Scientist: A phenylalanine flanked by methionines stands out in the site on this target, a conserved protein from Alphaproteobacteria, or possibly one domain of it.

The target sequence is: MDGHLKETEFQDAGLTAQSIVGEVMRRHPATLPVFLRRHMHCPGCPMAPFMTLAEAAENYRTDLGALLAELNAACR

The starting antibody Fv is: VH: EVQLQQSGPELVKPGASVKMSCKASGYTFTDYFMNWVKQSHGKSLEWIGRIVPKAGITFYNQKFKGKATLTVDKSSRTAHMELRSLTSADSALYFCVRQGIYYESYNTYWGQGTTVTVSS VL: DILLTQSPAILSVSPGERVSFSCRASQSVNNELHWYQQRTNGSPRLVIKYASTLASGIPSRFSGSGSGTDFTLSINSVESEDIADYYCQQLYSATHTFGGGTKLEIK

Backbone model:
């Protein structure tokens, strides 16, 4: 989803497979290099607000587990 | 209170198409993905796909590409699913499901289901 | 697709007994595994989210455990209102999948 938060959230407990790509980048700019190093065109993609991390990983044929680990490491 | 009200049962012939509806209330319709799930003969559950109401963007289970088409009408806060080229294998109970995104507040809300019966 | 295998197909227990449901994934889903209850003629209802977190409004006799590929739903003292089918679901992959379900019966 476009990354609206149902709750006025505060801290995320961590990024999950259902996290929205566009919101990940907007809330955590440090994650941009992770996408770029994996040749994922998420930073410039108009679809980013409408895709989950799982969907993006499938679309770009990248390992979701490694992607999540790297993204979460970048958010610390 | 979040509610998803689905359209009534459908009895249809093989080869026909059917379009069912899921009317949402109690929340901002464009803020959440709408999912669809098939339940065959009261047991196995299969995820069909989801639609982003704000933009009409869809993602389908490969198994249902070409069979199901998901759309929304934002003005009436209604999601639709059309099933085409119906066969007896399409006879099932179909749910719309609003699914949460965030860990802390994650929950799901299910419609009451629409029964489709395909008979010759 | 990630296959979820639930066993056994039917659990038959007496009121007050502890019962456990098994769900095994064909590959790791981390903690992105959820449990649903579906009573006769009802819609599925979320019981456990993210493997081990109790969903809102669900009695504390329900609990969940596991991560990766092996997951367990437990009811520590079964009540008659718990008669239902129980399903696991994974949201780790882009294509969501469900287990085949386990029916809980009370003797």

Colleague: That is the target's Phe50, with residues numbered sequentially along each chain, VH and VL included. All the structures and binding effects here are computed, and none is measured.

Scientist: What happens with VH Y102N and VL E32I/Y92F?

Colleague: VH Tyr102 rests on target Leu5. VL Glu32 lies against target Thr16 and Ala17, hydrogen bonding to the Ala17 backbone, while VL Tyr92 touches target Leu64 and bonds to the Gly65 backbone. By the model, this variant is much less likely to bind, and it has no reliable pose. Losing the VL carboxylate and hydroxyl may cost those bonds, but the substitutions cannot be judged separately. The starting design remains the template, the best so far, on which each variant is built.

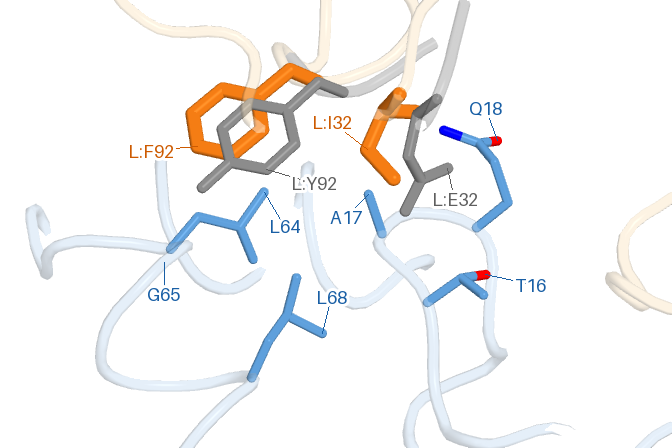
VL E32I/Y92F near target Thr16, Ala17, Leu64 and Gly65, with old side chains gray, new ones orange and target residues blue. Dashes in these pictures mark polar contacts in a single prediction; the text follows the consensus of the predictions, so the two can differ.

Scientist: And VH Y32D/R50S?

Colleague: VH Tyr32 has no lasting contact, while VH Arg50 forms a salt bridge with target Glu55 and a hydrogen bond to the target's Phe50 backbone. Binding becomes far less likely in the model, with no convincing placement. Serine is short and uncharged, so it probably replaces neither interaction, though the aspartate may also contribute.

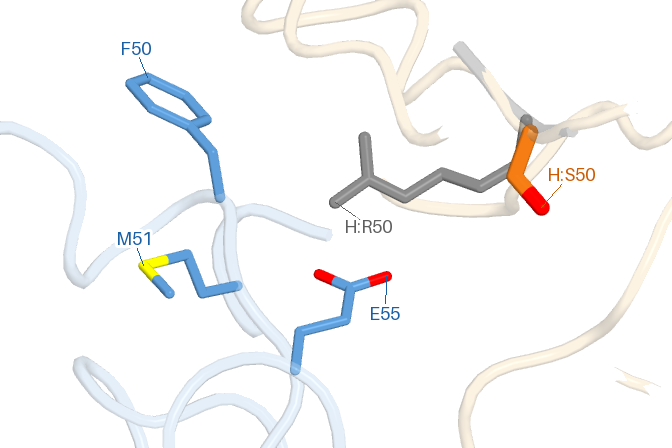
VH R50S overlaid on the template's pose, near target Phe50 and Glu55.

Scientist: What about VH F33D with VL E32F?

Colleague: VH Phe33 sits against target Ile20 and Thr52, and VL Glu32 bonds to the target's Ala17 backbone. The model finds the variant much less likely to bind and cannot place it reliably. A charge replaces a hydrophobic contact and a ring replaces a hydrogen bond partner, so either could be responsible.

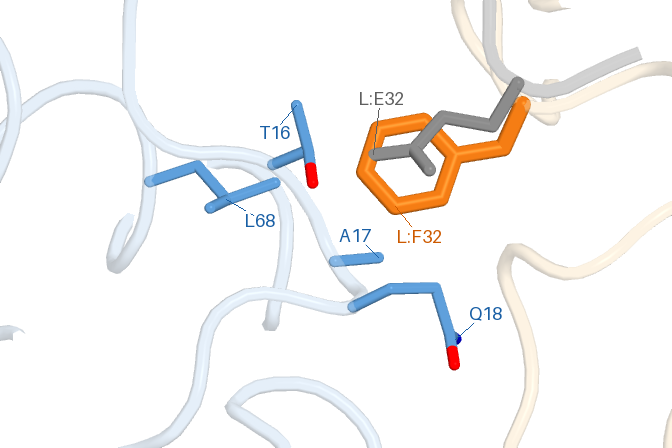
VL E32F overlaid on the template's pose, near target Thr16 and Ala17.

Scientist: How does VH Y32I/Q99M/Y102Q fare?

Colleague: In VH, Tyr32 has no steady partner, Gln99 grazes target Gln18, and Tyr102 leans on target Leu5. The predicted likelihood of binding is about unchanged, so the template stays. The pose moves: VH Ile32 reaches target Ile20, Met99 holds no contact, and Gln102 only brushes target Arg27. Gains and losses may cancel.

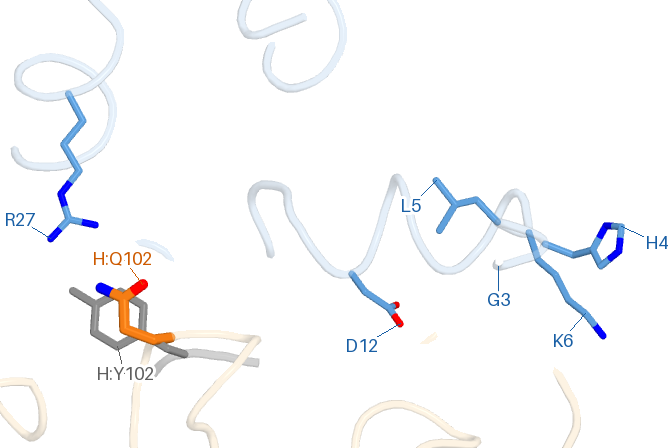
VH Y102Q near target Leu5 and Arg27.

Scientist: And VH Y102F alone?

Colleague: This takes the hydroxyl off the ring that rests on target Leu5. By the model, the variant is about as likely to bind as the template, which is retained. The pose shifts again, leaving VH Phe102 just grazing target Arg27. The Leu5 contact appears dispensable.

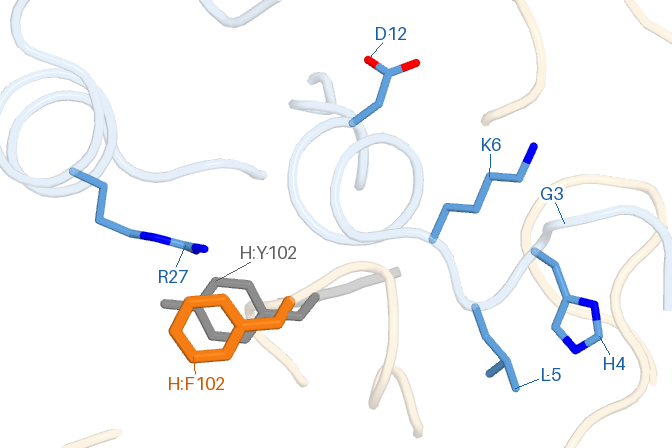
VH Y102F near target Leu5 and Arg27.

Scientist: What does VH F59D/S105N do?

Colleague: VH Phe59 lies against target Glu55, and VH Ser105 has no regular contact. The model makes this pair far less likely to bind, with no dependable pose. An aspartate facing target Glu55 and Glu58 would plausibly be repelled, although it is not tested alone.

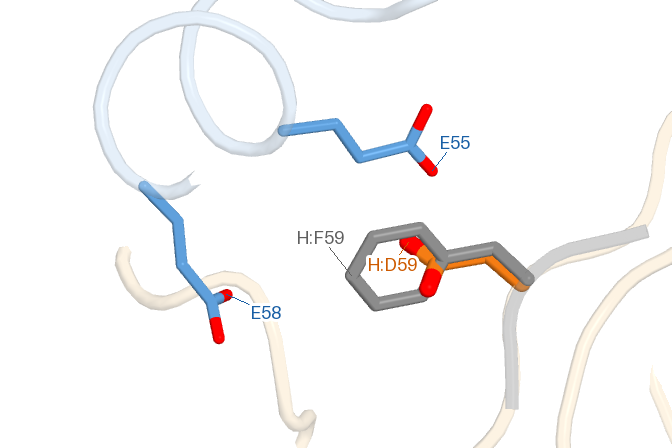
VH F59D overlaid on the template's pose, near target Glu55 and Glu58.

Scientist: Take VH R50K/Y102M with VL T95N.

Colleague: VH Arg50 holds target Glu55 and the Phe50 backbone, VH Tyr102 touches target Leu5, and VL Thr95 has no steady partner. This variant is much less likely to bind, by the model, and no pose is convincing. Lysine keeps the charge but has fewer hydrogen bond donors than arginine. That may matter, but so may the other substitutions.

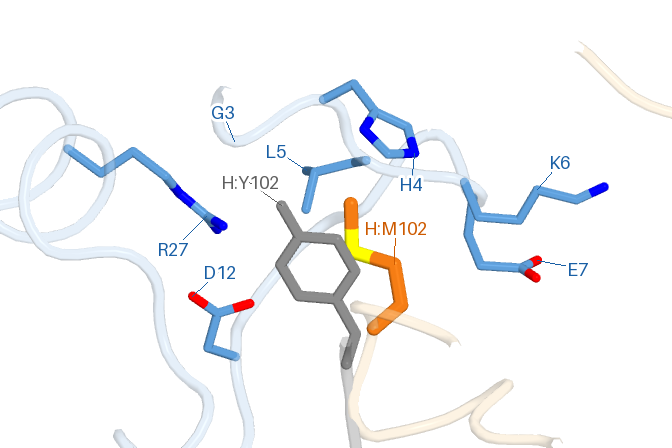
VH Y102M overlaid on the template's pose, near target Leu5 and Arg27.

Scientist: What about VH F33D by itself?

Colleague: It replaces the ring lying on target Ile20 and Thr52. The predicted likelihood of binding falls steeply, and the pose becomes uncertain. Here a single substitution is enough, probably because a carboxylate gives up water against Ile20 and gets little in return.

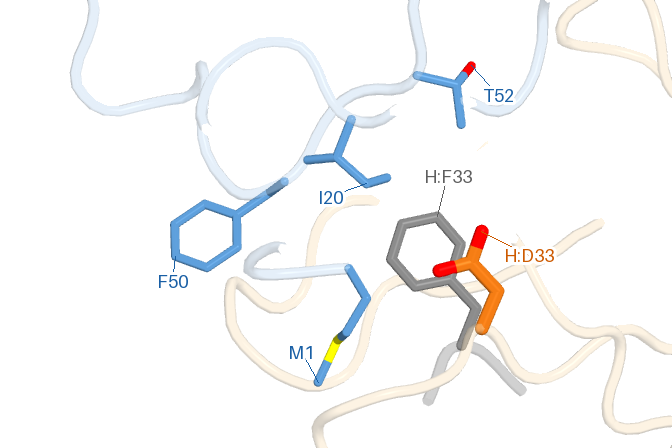
VH F33D overlaid on the template's pose, near target Ile20 and Thr52.

Scientist: And VH A55L?

Colleague: VH Ala55 touches target Phe50. The model rates binding about equally likely, so the alanine stays. Leucine keeps that contact, the pose adjusts, and VH Phe59 picks up target Met47 and Met51. There seems to be room for more bulk, but the contacts don't explain why it brings no gain.

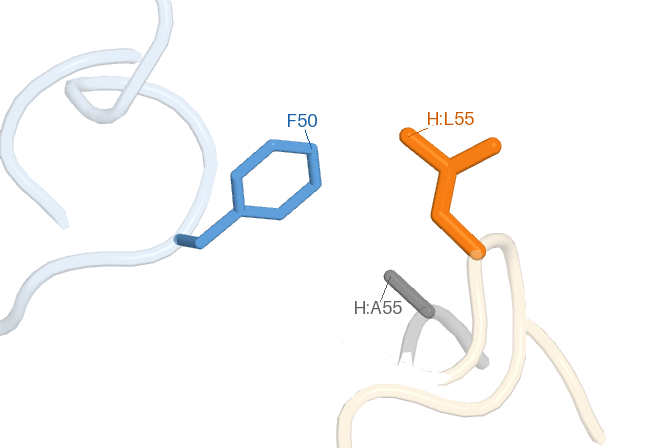
VH A55L beside target Phe50.

Scientist: What comes of VH I57Q/Y103K with VL L91R?

Colleague: VH Ile57 lies on target Met47 and Phe50, and VH Tyr103 skims target Ala13. VL Leu91 rests against target Gln18 and hydrogen bonds to it through its own backbone. By the model, the variant is more likely to bind, and it becomes the template. VH Gln57 and VL Arg91 preserve the old contacts, while VH Lys103 settles against Ala13. Long polar side chains can pack with their stems while their tips stay in water, which may help, but no single substitution can take the credit.

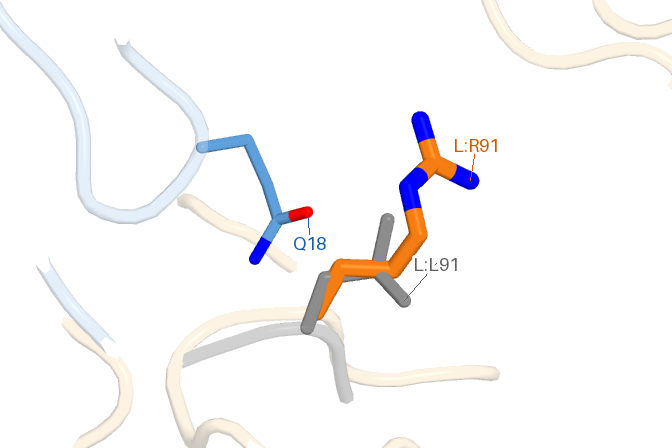
VL L91R beside target Gln18.

Scientist: On that template, what does VH R50K/F59R do?

Colleague: VH Arg50 bonds to target Glu55 and the Phe50 backbone, and VH Phe59 leans on Glu55. The variant is roughly as likely to bind in the model, and it is not carried forward. VH Lys50 keeps the salt bridge but loses the backbone bond. VH Arg59 lies along target Glu55, pairs with it and Glu58, and hydrogen bonds to Asn59. These additions may offset the loss, and lysine at VH 50 is evidently tolerable in this setting.

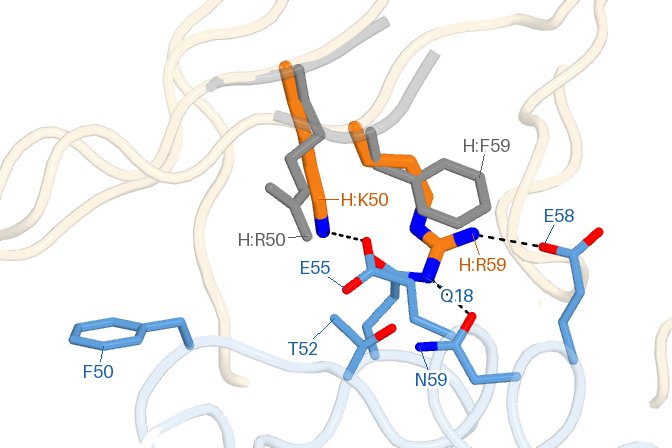
VH R50K/F59R near target Phe50, Glu55, Glu58 and Asn59.

Scientist: And VH Q57L/F59H with VL A94F?

Colleague: VH Gln57 covers target Met47 and Phe50, VH Phe59 meets target Glu55, and VL Ala94 sits against target Glu55 and Glu58. Binding is far less likely, the model predicts, with no trustworthy pose. A ring replacing the small alanine could crowd that acidic helix, though the VH substitutions cannot be excluded.

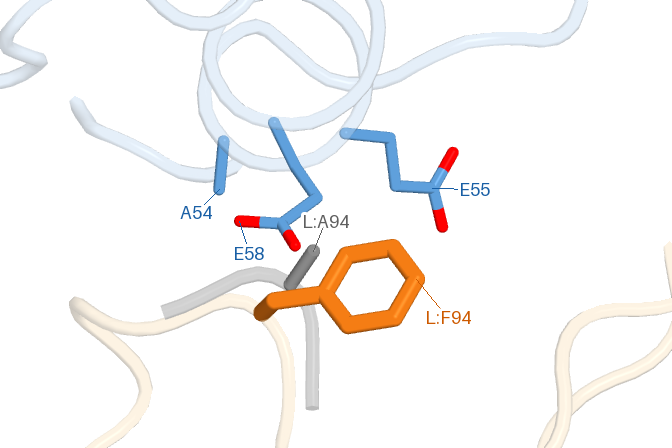
VL A94F near target Ala54, Glu55 and Glu58.

Scientist: How about VH I101R/Y102N with VL E32P?

Colleague: In this template, VH Ile101 touches target Ile20, VH Tyr102 touches target Glu23, and VL Glu32 still bonds to the target's Ala17 backbone. The model judges the variant much less likely to bind and finds no settled pose. Proline cannot make that bond and may distort its loop, but the CDR-H3 changes could matter too.

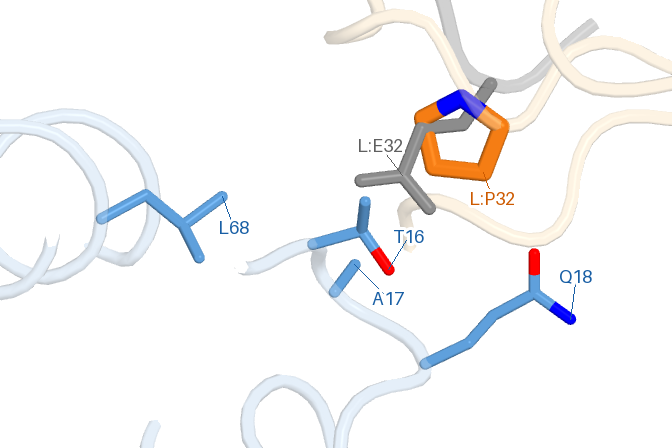
VL E32P near target Thr16 and Ala17.

Scientist: What of VH E104K with VL E32Y/Y92M?

Colleague: VH Glu104 has no steady contact, while VL Glu32 and Tyr92 bond to the target backbone at Ala17 and Gly65, respectively. The chance of binding drops sharply in the model, and the placement is unreliable. Methionine lacks the hydroxyl and tyrosine is bulkier than glutamate, so both bonds may be lost. The charge reversal in VH is another possible cause.

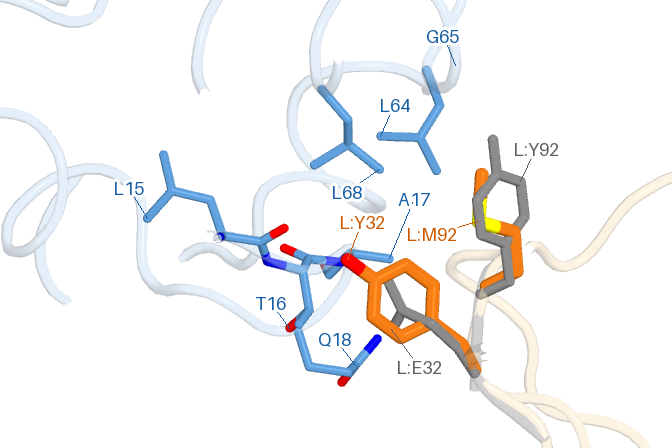
VL E32Y/Y92M overlaid on the template's pose, near target Thr16, Ala17, Leu64 and Gly65.

Scientist: And VH F33Y/K103P with VL E32D?

Colleague: VH Phe33 contacts target Ile20 and Thr52, VH Lys103 contacts target Ala13, and VL Glu32 reaches the target's Ala17 backbone. This combination is far less likely to bind, by the model, and lacks a clear pose. Aspartate may be too short, the added hydroxyl may fit poorly, or proline may reshape CDR-H3.

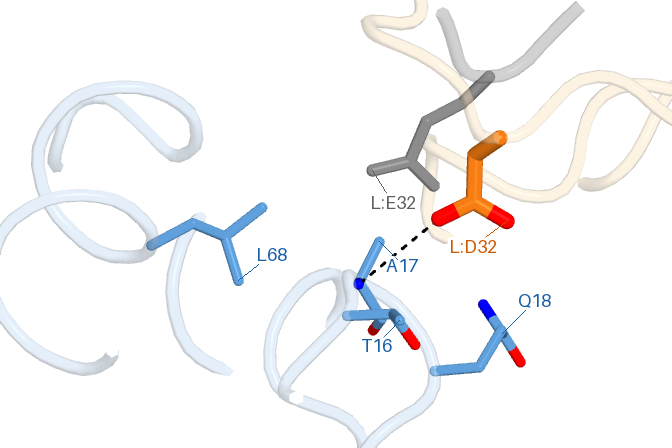
VL E32D near target Thr16 and Ala17.

Scientist: What does VH F33L do?

Colleague: It replaces that same ring on target Ile20 and Thr52. The model finds the variant more likely to bind, making it the template. VH Leu33 keeps Ile20 and lets go of Thr52, the pose shifts, and VH Lys103 gains target Gly14. Given the aspartate result, the position seems to need a hydrophobic side chain, and a smaller one may let the surfaces seat better.

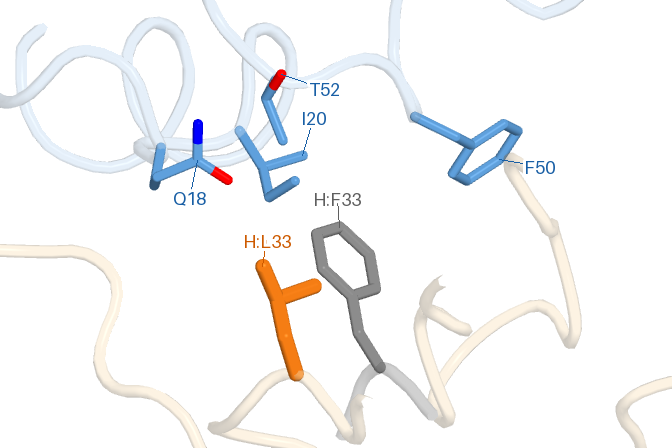
VH F33L near target Ile20 and Thr52.

Scientist: And VH V52Y/I101E?

Colleague: VH Val52 now only brushes target Phe50, while VH Ile101 lies against target Ile20 and Glu23. By the model, binding is more likely, and both substitutions enter the template. VH Tyr52 spans target Ile20 and Phe50, whereas VH Glu101 has no steady contact. The ring plausibly takes over the covering of Ile20, but neither substitution is tested alone.

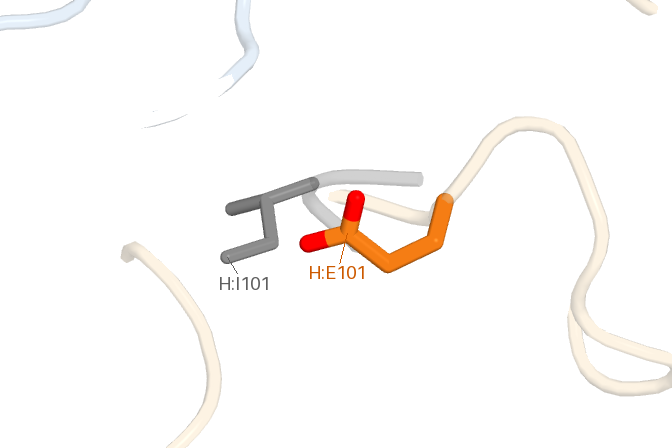
VH I101E, with the earlier binder overlaid on the new pose and no target residue near enough to draw.

Scientist: What about VH R50Y/E104I?

Colleague: VH Arg50 still holds target Glu55 and the Phe50 backbone, and VH Glu104 has no lasting partner. The variant is much less likely to bind in the model, with no credible pose, so the template stands. Tyrosine cannot form the salt bridge, which is a likely cause, although the isoleucine may share the blame.

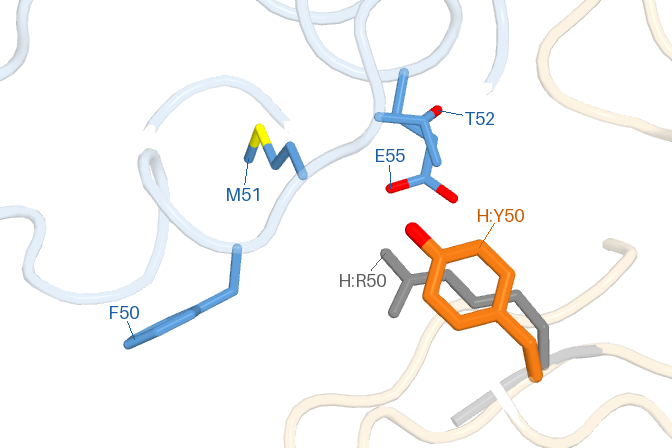
VH R50Y overlaid on the template's pose, near target Phe50 and Glu55.

Scientist: Which design comes out best overall?

Colleague: The one carrying VH F33L/V52Y/I57Q/I101E/Y103K and VL L91R. By the model, it is far more likely to bind than the starting design, and its interface is predicted with confidence.

Its sequence is: VH: EVQLQQSGPELVKPGASVKMSCKASGYTFTDYLMNWVKQSHGKSLEWIGRIYPKAGQTFYNQKFKGKATLTVDKSSRTAHMELRSLTSADSALYFCVRQGEYKESYNTYWGQGTTVTVSS VL: DILLTQSPAILSVSPGERVSFSCRASQSVNNELHWYQQRTNGSPRLVIKYASTLASGIPSRFSGSGSGTDFTLSINSVESEDIADYYCQQRYSATHTFGGGTKLEIK

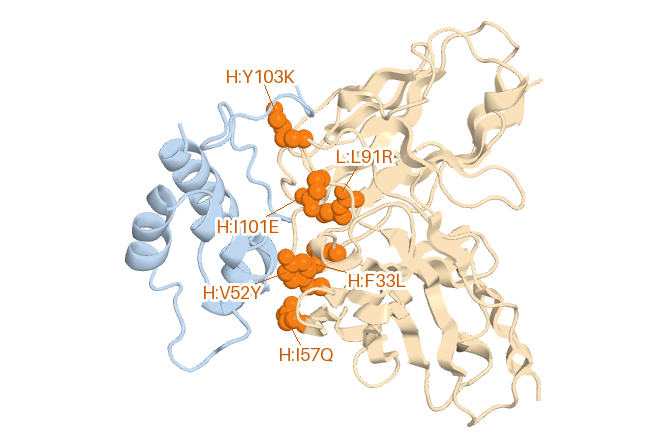
The whole final complex, with the target pale blue, the binder pale orange and side chains that differ from the start as orange spheres.

Scientist: So what does this target want from a binder?

Colleague: The predictions favor covering its Ile20, Met47 and Phe50, with leucine at VH 33, tyrosine at VH 52 and the stem of glutamine at VH 57, though only the leucine is tested alone. Its acidic residues suit positive partners: VH Arg50 pairs with Glu55 and also bonds to the Phe50 backbone, and VH Lys54 pairs with Glu23. VH Phe59 and the small VL Ala94 lie against that same Glu55.

The target's polar groups call for hydrogen bonds. Its Gln18 is held by VH Gln99, VL His96 and the backbone of VL Arg91, while VL Glu32 and Tyr92 bond to its backbone at Ala17 and Gly65. Every variant replacing either of those last two is predicted to be much less likely to bind, though always alongside other substitutions. VH 55 and 102 allow some variation.

The clearest thing to avoid is aspartate at VH 33. With less certainty, the predictions also disfavor an uncharged residue at VH 50, an acid at VH 59 and a bulky ring at VL 94.